User: How can a small helical protein grip a surface that mixes greasy side chains, exposed loop backbone and charged groups? My target is a protein-serine/threonine phosphatase from Bacillales, and my binder is an 87-residue minibinder.

Target: MEIAMKSHVGRVRQVNEDYYACVTDLNGRVLAIVADGMGGHQAGDIASRLAVERIVKELRHLDGDLEAEDVREQLMNAVLLANKEVYEYATEHPECSGMGTTVVAALFDQSSVITAHIGDSRLYFYNQDGLVMKTEDHSLVNELVKSGQITAEEASVHPHRNVIMRSLGTEPDVLIDLGQFEWSEGDVVLICSDGLSNKVSHPSIEETLQKQISLQAKVDGLVQEALDAGGEDNITLVAVRNTLDAGQKEG

Starting binder: MLNRVLQIYLKDLEKLIKEGKLKKDPQEIVNFLKRKGIFENFDKKEAIWILYRILAKLFELKKEGIKVSEKFIKAVLKIIDEVIKEF

This is the structural model for those sequences.
């Protein structure tokens, strides 16, 4: 599989509280994670780092022969353990009270993508049919739209549009959204923090992914586009392209 | 501290909703918040943060299939907006 990654503190923030990982040696699978940390006194960078490191640790020995249902369960359990660790850390360190992080974690094999997410970081899927967002933001305004209390148009200008309703580590129990979809050779998954998605529109992301350039150049270009649009937040991207491991073919 | 107090409030709210003790009147969620002393015991930022976490709990319970009145959600949002306006 082809991997591209970039994280940038942005033009305004002094600390990068995003964290990410991509692990390519999981018995025929790849693990990609993006976490967007939050909390005062740089507690957000502790939260995102602890979450990502715990998930990687729990999945390091993932059995390559597991069925998809068992892989989903192990991913879910890894995220639950990460939630517990961040929550307990904040309890033991009062300066970190209220810290938490978003998380998007994805496990890739040649035919499928298994996902877990909490918060408003996103996973996009790109194939010949275009770009689709596979996650739903755990935001106040998204909950209000889903419940029919406001329209999608009202959500974009809502006074509370930046409020998230779920994060990892802020409560002892957390509800995790699990997903699964099929993907094929040439398809791309893009995982990002909201520093990208708040600045670069869905059509602009799609346009960049369509270009005939390397995956890393696409990721670099998207980060630069977010910086050019203000760069107010930390910006983190991990992209994975489905490729044949033994079948590298020259045109 | 704030996280521990919040968990107590969320547990109490969840219990009342599941037992059907917060009926249909949006004033009942307002009365719950007053009984907890949110506006007496916490500063403005803390109170707003607690109110957002209460909204998150209400949406979580709805997703679990528990009937949560939309009027409760609107009442909490109205309170948040009123608190924000006072600065």
């Amino acid at each position: 599989m082809e991997i591209a990654m970039k994280s940038h503190v942005g033009r305004v923030r002094q600390v990068n509280e995003d964290y990410y990982a991509c692990v390519t040696d999981l018995n025929g699978r790849v693990l990609a994670i993006v976490a967007d940390g939050m909390g005062g006194h740089q507690a957000g960078d502790i939260a995102s780092r602890l979450a990502v490191e715990r998930i990687v640790k729990e999945l390091r020995h993932l059995d390559g022969d597991l069925e998809a249902e068992d892989v989903r369960e192990q991913l879910m359990n890894a995220v639950l353990l990460a939630n517990k660790e961040v929550y307990e850390y904040a309890t033991e360190h009062p300066e970190c009270s209220g810290m938490g992080t978003t998380v998007v974690a994805a496990l890739f094999d040649q035919s499928s993508v298994i996902t877990a997410h909490i918060g408003d970081s996103r996973l996009y899927f790109y194939n010949q049919d275009g770009l689709v967002m596979k996650t739903e933001d755990h935001s106040l305004v998204n909950e209000l739209v889903k419940s029919g209390q406001i329209t999608a148009e009202e959500a974009s200008v809502h006074p509370h549009r930046n409020v998230i309703m779920r994060s990892l580590g802020t409560e002892p129990d957390v509800l995790i959204d699990l997903g699964q979809f099929e993907w094929s050779e040439g398809d791309v998954v893009l995982i990002c923090s909201d520093g990208l998605s708040n600045k670069v529109s869905h059509p602009s992301i799609e346009e960049t992914l369509q270009k005939q350039i390397s995956l890393q150049a696409k990721v670099d270009g998207l980060v630069q586009e977010a910086l050019d649009a203000g760069g107010e937040d930390n910006i983190t991207l991990v992209a994975v392209r489905n490729t044949l491991d033994a079948g590298q073919k020259e045109g | 501290m704030l996280n521990r107090v919040l968990q107590i409030y969320l547990k109490d709210l969840e219990k009342l909703i599941k037992e059907g003790k917060l009926k249909k009147d949006p004033q009942e969620i307002v009365n719950f918040l007053k009984r907890k002393g949110i506006f007496e015991n916490f500063d403005k930022k803390e109170a707003i943060w607690i109110l957002y976490r209460i909204l998150a709990k209400l949406f979580e319970l709805k997703k679990e299939g528990i009937k949560v009145s939309e009027k409760f959600i609107k009442a909490v949002l109205k309170i948040i907006d009123e608190v924000i306006k006072e600065f």

Model: It has to cover the greasy parts while giving polar partners to the polar groups it buries. Every structure and binding effect here is computed, not measured. Mutations are always in the binder, and each mutant is compared with the current lead, initially your starting sequence.

User: On helix 3, L55 rests against the target's L140 and M165, and A56 against M165. Rate L55M+A56V: helps, hurts, or neutral?

Model: It's predicted to hurt badly. The mutant has no reliable placement on the target. Branched valine may crowd M165, or methionine may fit less well than leucine, but the pair can't be separated.

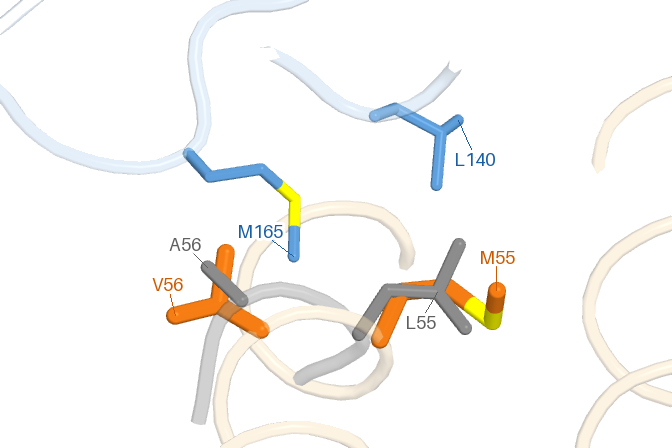
L55M+A56V beside target L140 and M165, with old side chains in gray, new ones in orange and target residues in blue. Each close-up shows one of several predicted models, with close polar atoms joined by dashes; some don't hold up in repeat predictions, and the text doesn't count them.

User: I80, on helix 4, only grazes the target's H160. Does I80V do anything to binding at all?

Model: Yes, it greatly weakens predicted binding, leaving the bound position uncertain. So faint a contact doesn't explain that; perhaps isoleucine supports the binder's own helix packing.

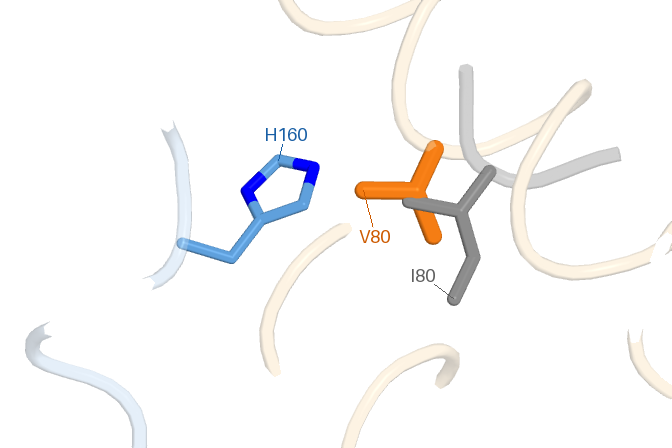
I80V near target H160.

User: Q7 touches the target's P172, and F59 lies against its L140, E143 and M165. Classify the effect of Q7K+F59D on affinity: enhancing, neutral, or detrimental?

Model: Strongly detrimental in the prediction, with no dependable docking. Aspartate would put a negative charge on a greasy patch beside acidic E143, a plausible cause, though Q7K may contribute.

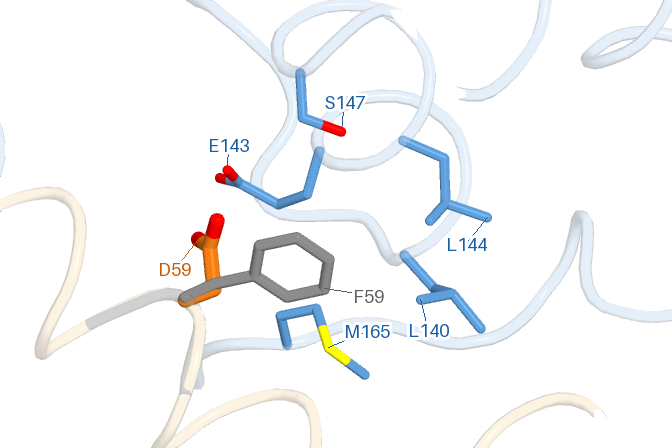
F59D, overlaid on the earlier design's pose, with target L140, E143 and M165.

User: R4, on helix 1, makes no lasting contact with the target. How would you rate R4K?

Model: Predicted neutral, so it isn't kept. Lysine reaches the target's T91, and binder R53 trades a hydrogen bond with the target's I164 backbone for a salt bridge with its E171. Neither brings a net gain.

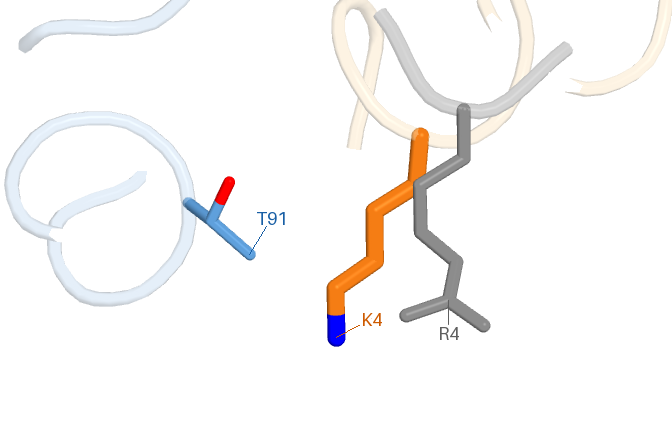
R4K beside target T91.

User: E70, on helix 4, brushes the target's S147 and Q149. Does E70N do anything?

Model: Yes, it strengthens predicted binding and becomes the current lead. Asparagine sits against Q149 and hydrogen-bonds to it, while binder K74 loses its contact there. A short, neutral amide probably suits that polar edge. R53 again switches to E171, but that also happens without a gain in the previous mutant.

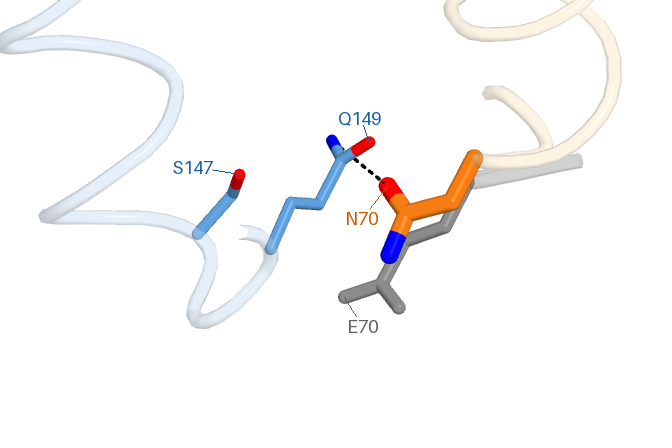
E70N with target S147 and Q149.

User: In this lead, R4 just skims the target's T91. How would you classify R4K now?

Model: Neutral for predicted affinity again, so arginine stays. Lysine makes fuller contact with T91, but this spot seems indifferent to which basic residue it gets.

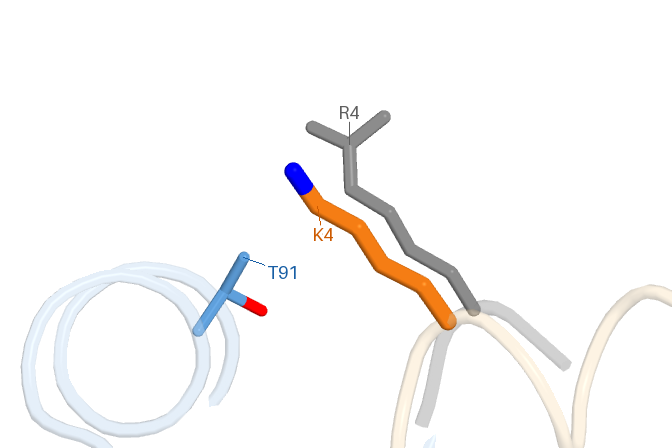
R4K beside target T91, in the E70N background.

User: Y52, on helix 3, hydrogen-bonds to the target's H160 and leans on both H160 and V163. Rate Y52Q.

Model: It hurts predicted binding and is dropped. Glutamine keeps the V163 contact but loses H160. Elsewhere, binder M1 meets the target's P94, and R53 returns from E171 to the I164 backbone. Tyrosine probably supplies a reach and flat surface that glutamine lacks.

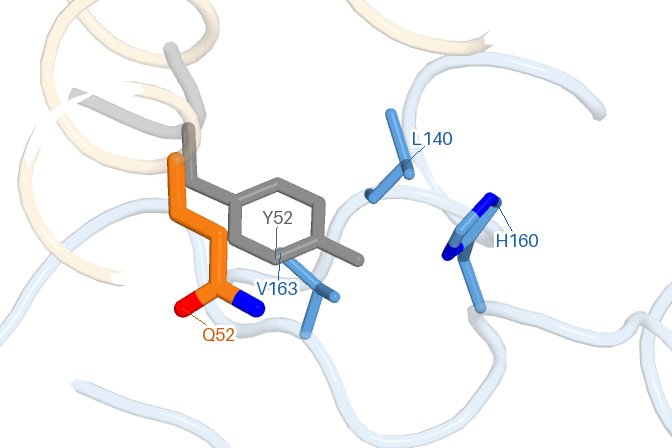
Y52Q with target L140, H160 and V163.

User: K57, also on helix 3, has no consistent partner on the target. Does K57R change binding?

Model: Yes, it's predicted to strengthen it, and this is now the current lead. Arginine forms a salt bridge with the target's E171, while R53 leaves E171 for the I164 backbone. The longer side chain and broad charged tip likely let both target sites have a partner at once.

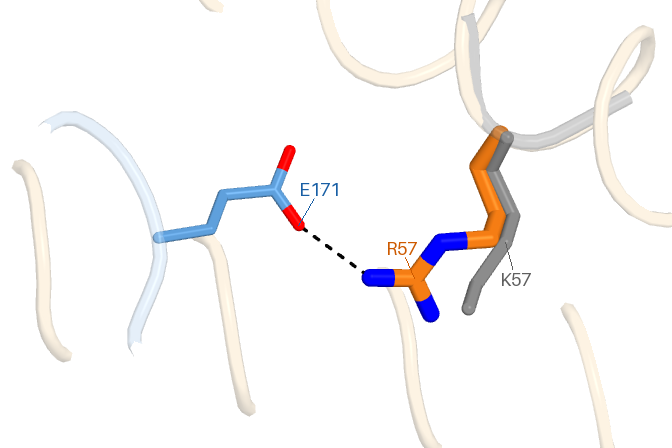
K57R with target E171.

User: A56 nestles against the target's M165. Is A56L enhancing, neutral, or detrimental?

Model: Severely detrimental to modelled binding, with no trustworthy bound arrangement. Leucine probably needs more room than exists beside M165, which would also fit the earlier mutant containing A56V.

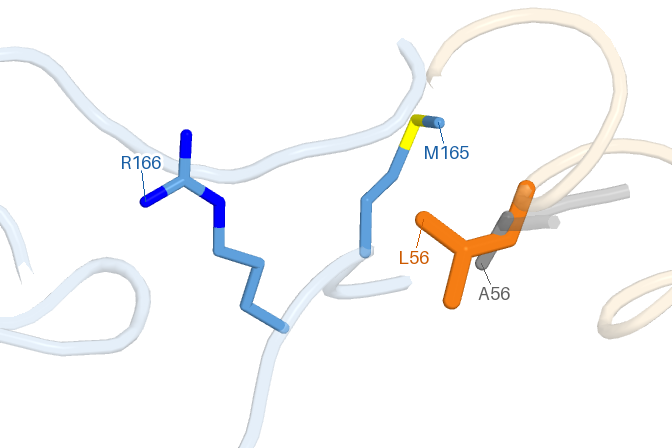
A56L with target M165 and R166.

User: L2, on helix 1, rests on the target's S97. Does L2V help, hurt, or neither?

Model: It's expected to hurt, so leucine stays. Valine hardly reaches S97, and R53 slips from the I164 backbone to E171. The shorter side chain probably covers this loop less well.

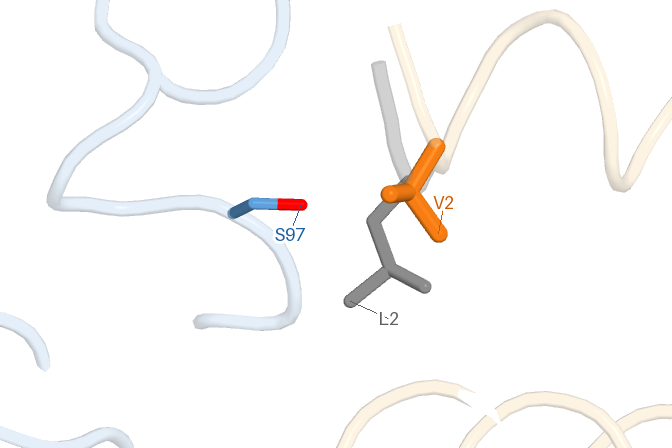
L2V beside target S97.

User: Besides L2 on S97, W49 on helix 3 lies across the target's G98 and T170. Does L2Q+W49F do anything?

Model: Yes, it weakens predicted binding and is set aside. Glutamine only grazes S97, and phenylalanine loses T170 and scarcely meets G98. Binder N3 loses its hydrogen bond to the G98 backbone, and R53 leaves I164 to replace R57 at E171. Reduced coverage may loosen this whole end, though neither mutation is isolated.

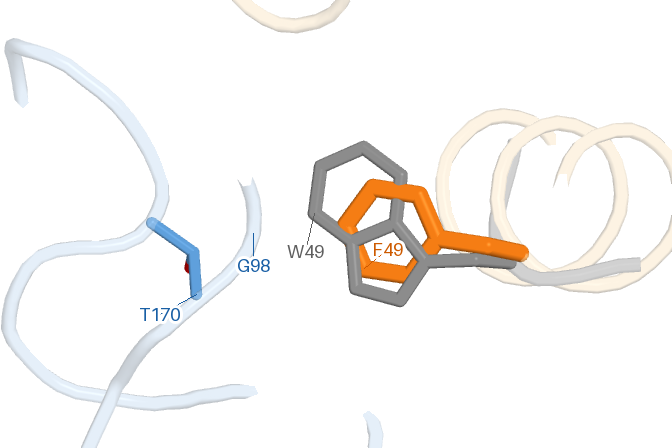
W49F with target G98 and T170.

User: R57 holds the salt bridge to the target's E171. Classify R57L.

Model: Very detrimental, by prediction. Leucine finds no stable contact and can't pair with a carboxylate. The earlier lysine also lacks a steady bridge, so losing the positive charge itself may be part of the cost.

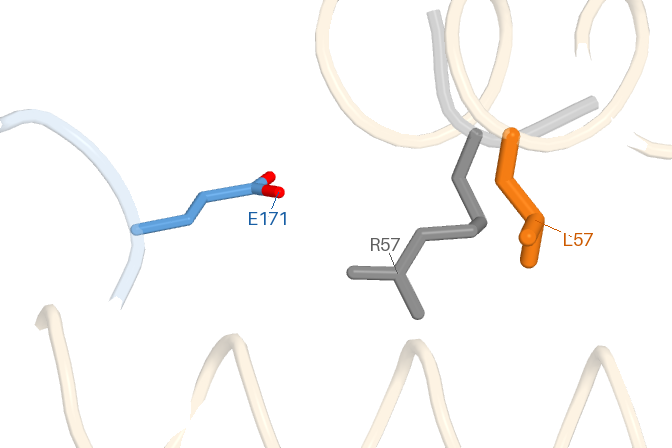
R57L near target E171.

User: W49 covers the target's G98 and T170, while Y52 engages its H160 and V163. Rate W49N+Y52L.

Model: It hurts predicted binding heavily, and the complex can't be modelled with confidence. Removing both rings and the tyrosine hydroxyl probably strips away too much contact, although each mutation's share is unknown.

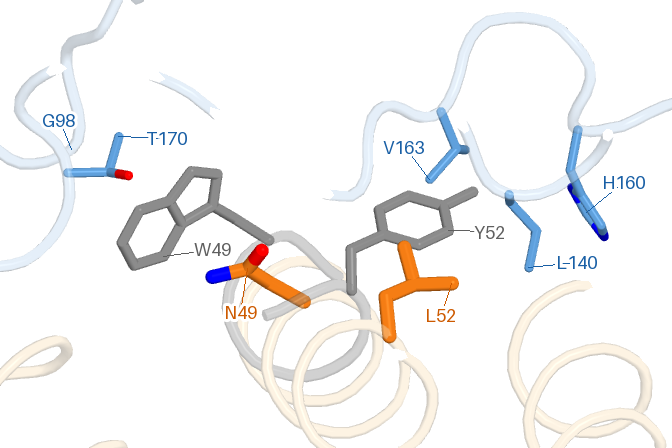
W49N+Y52L with target G98, H160, V163 and T170.

User: M1, at the binder's tip, touches the target's T91. Does M1H matter?

Model: Not really; it's predicted to be neutral and isn't adopted. Histidine gives up T91 and merely brushes the target's S97, suggesting that methionine's contact is worth little.

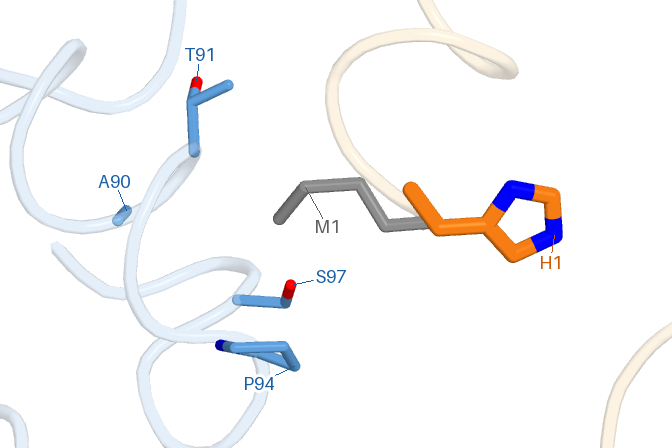
M1H near target T91 and S97.

User: R53 hydrogen-bonds to the target's I164 backbone, and F59 covers its L140, E143 and M165. How do you classify R53S+F59Y?

Model: Sharply detrimental in the prediction, with no well-defined binding position. Serine is likely too short to reach that backbone, and tyrosine may bury an unpartnered hydroxyl. Either could be responsible.

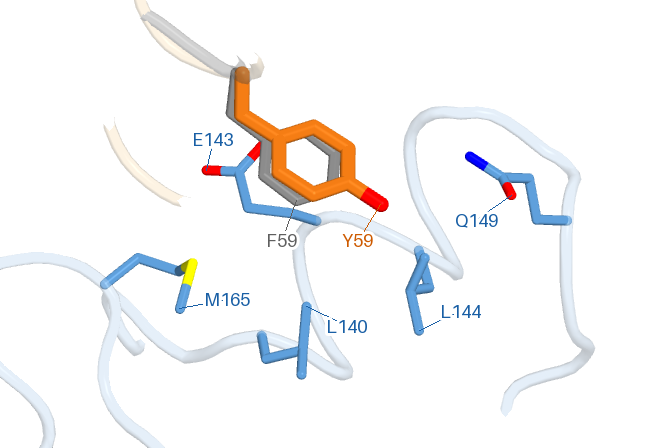
F59Y, overlaid on the earlier design's pose, with target L140, E143 and M165.

User: N70 touches and hydrogen-bonds to the target's Q149, and I80 lightly meets its H160. Rate N70Q+I80P.

Model: It's predicted to hurt a great deal, with no convincing complex. Proline lacks the backbone NH a helix needs and may distort helix 4. That fits the sensitivity seen with I80V, but N70Q's part is unresolved.

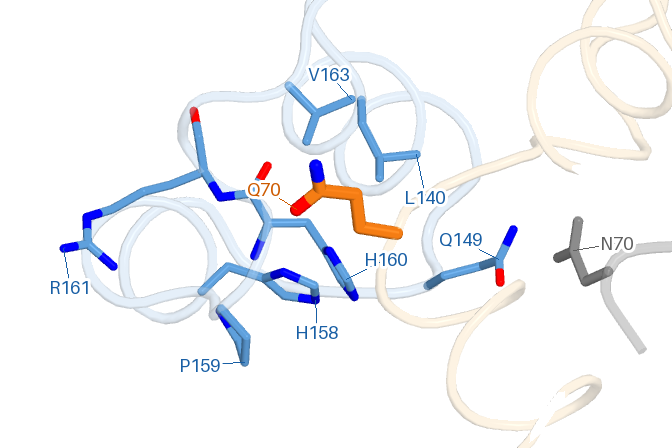
N70Q, overlaid on the earlier design's pose, with target Q149 and H160.

User: M1 still touches the target's T91, and E60, on helix 3, has no regular partner. Does M1S+E60R affect binding?

Model: Yes, it strengthens predicted binding, and both mutations enter the current lead. Serine only skims T91 and S97, while arginine forms a salt bridge with the target's D173 and lies against its L175. Binder R4 settles onto T91, and binder K63 loses both a salt bridge to the target's E143 and an unfavorable approach to its K146. Reversing a charge beside an acidic loop is a plausible explanation, but neither mutation is tested alone.

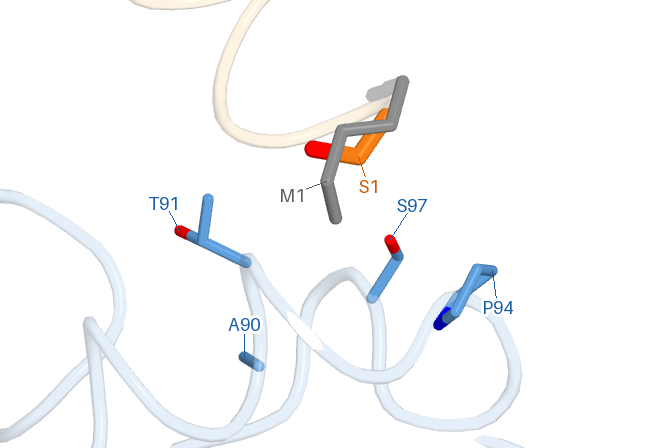
M1S near target T91 and S97.

User: K45, on helix 3, has no persistent target contact. What class does K45E fall into?

Model: Neutral for predicted affinity, so lysine stays. Glutamate finds no partner either, probably because the position is too far from the target for its charge to matter.

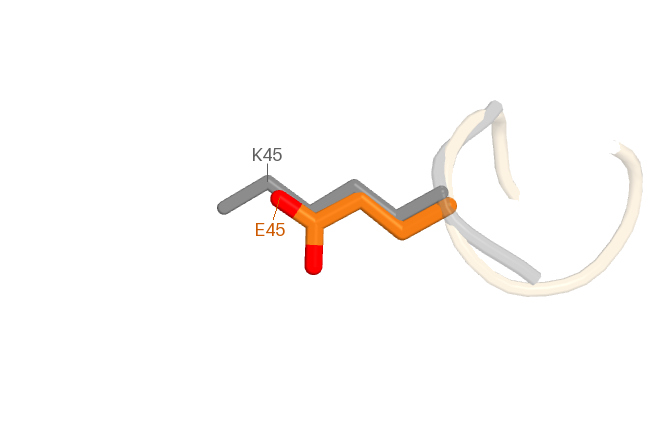
K45E, with no target residue close enough to draw.

User: Which design is best overall?

Model: The one carrying M1S+K57R+E60R+E70N. It's predicted to bind far better than the start, with a confidently modelled interface.

Final binder: SLNRVLQIYLKDLEKLIKEGKLKKDPQEIVNFLKRKGIFENFDKKEAIWILYRILARLFRLKKEGIKVSNKFIKAVLKIIDEVIKEF

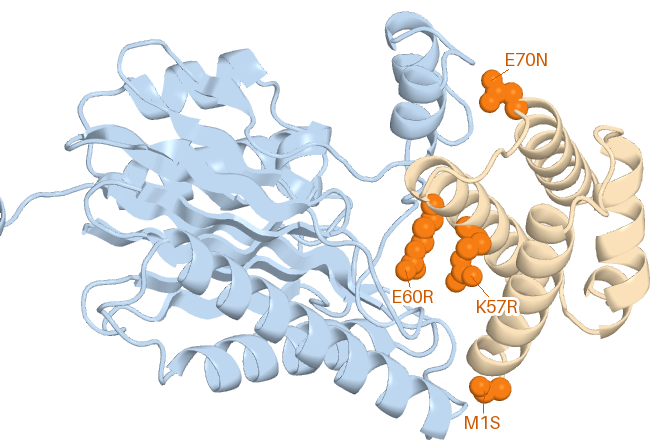
The final complex, with the target in pale blue, the binder in pale orange and side chains that differ from the start as orange spheres.

User: So what does this target want from a binder?

Model: The predictions favor a close-fitting hydrophobic center. Binder L55, F59 and L77 cover the target's L140, L144 and M165, with a small alanine at 56 against M165. Large aromatics flank it: W49 over the target's G98 and T170, and Y52 against its V163 and H160. Binder D81 also hydrogen-bonds to H160.

Around that center, they favor arginines: R53 for the target's I164 and M165 backbone, R57 for its E171, and R60 for its D173, though R60's benefit is seen only alongside M1S. At the edges, they favor a short amide at 70 against the target's Q149, leucine at 2 near its S97, and N3 bonded to its G98 backbone. Binder positions 1, 4 and 45 appear tolerant of the swaps tried.

The predictions argue against bulk at 56, glutamine at 52, leucine at 57, and shortening L2 or I80. On the weaker evidence of paired mutations, also avoid polar groups at 59, smaller residues at 49 or 53, and proline within helix 4.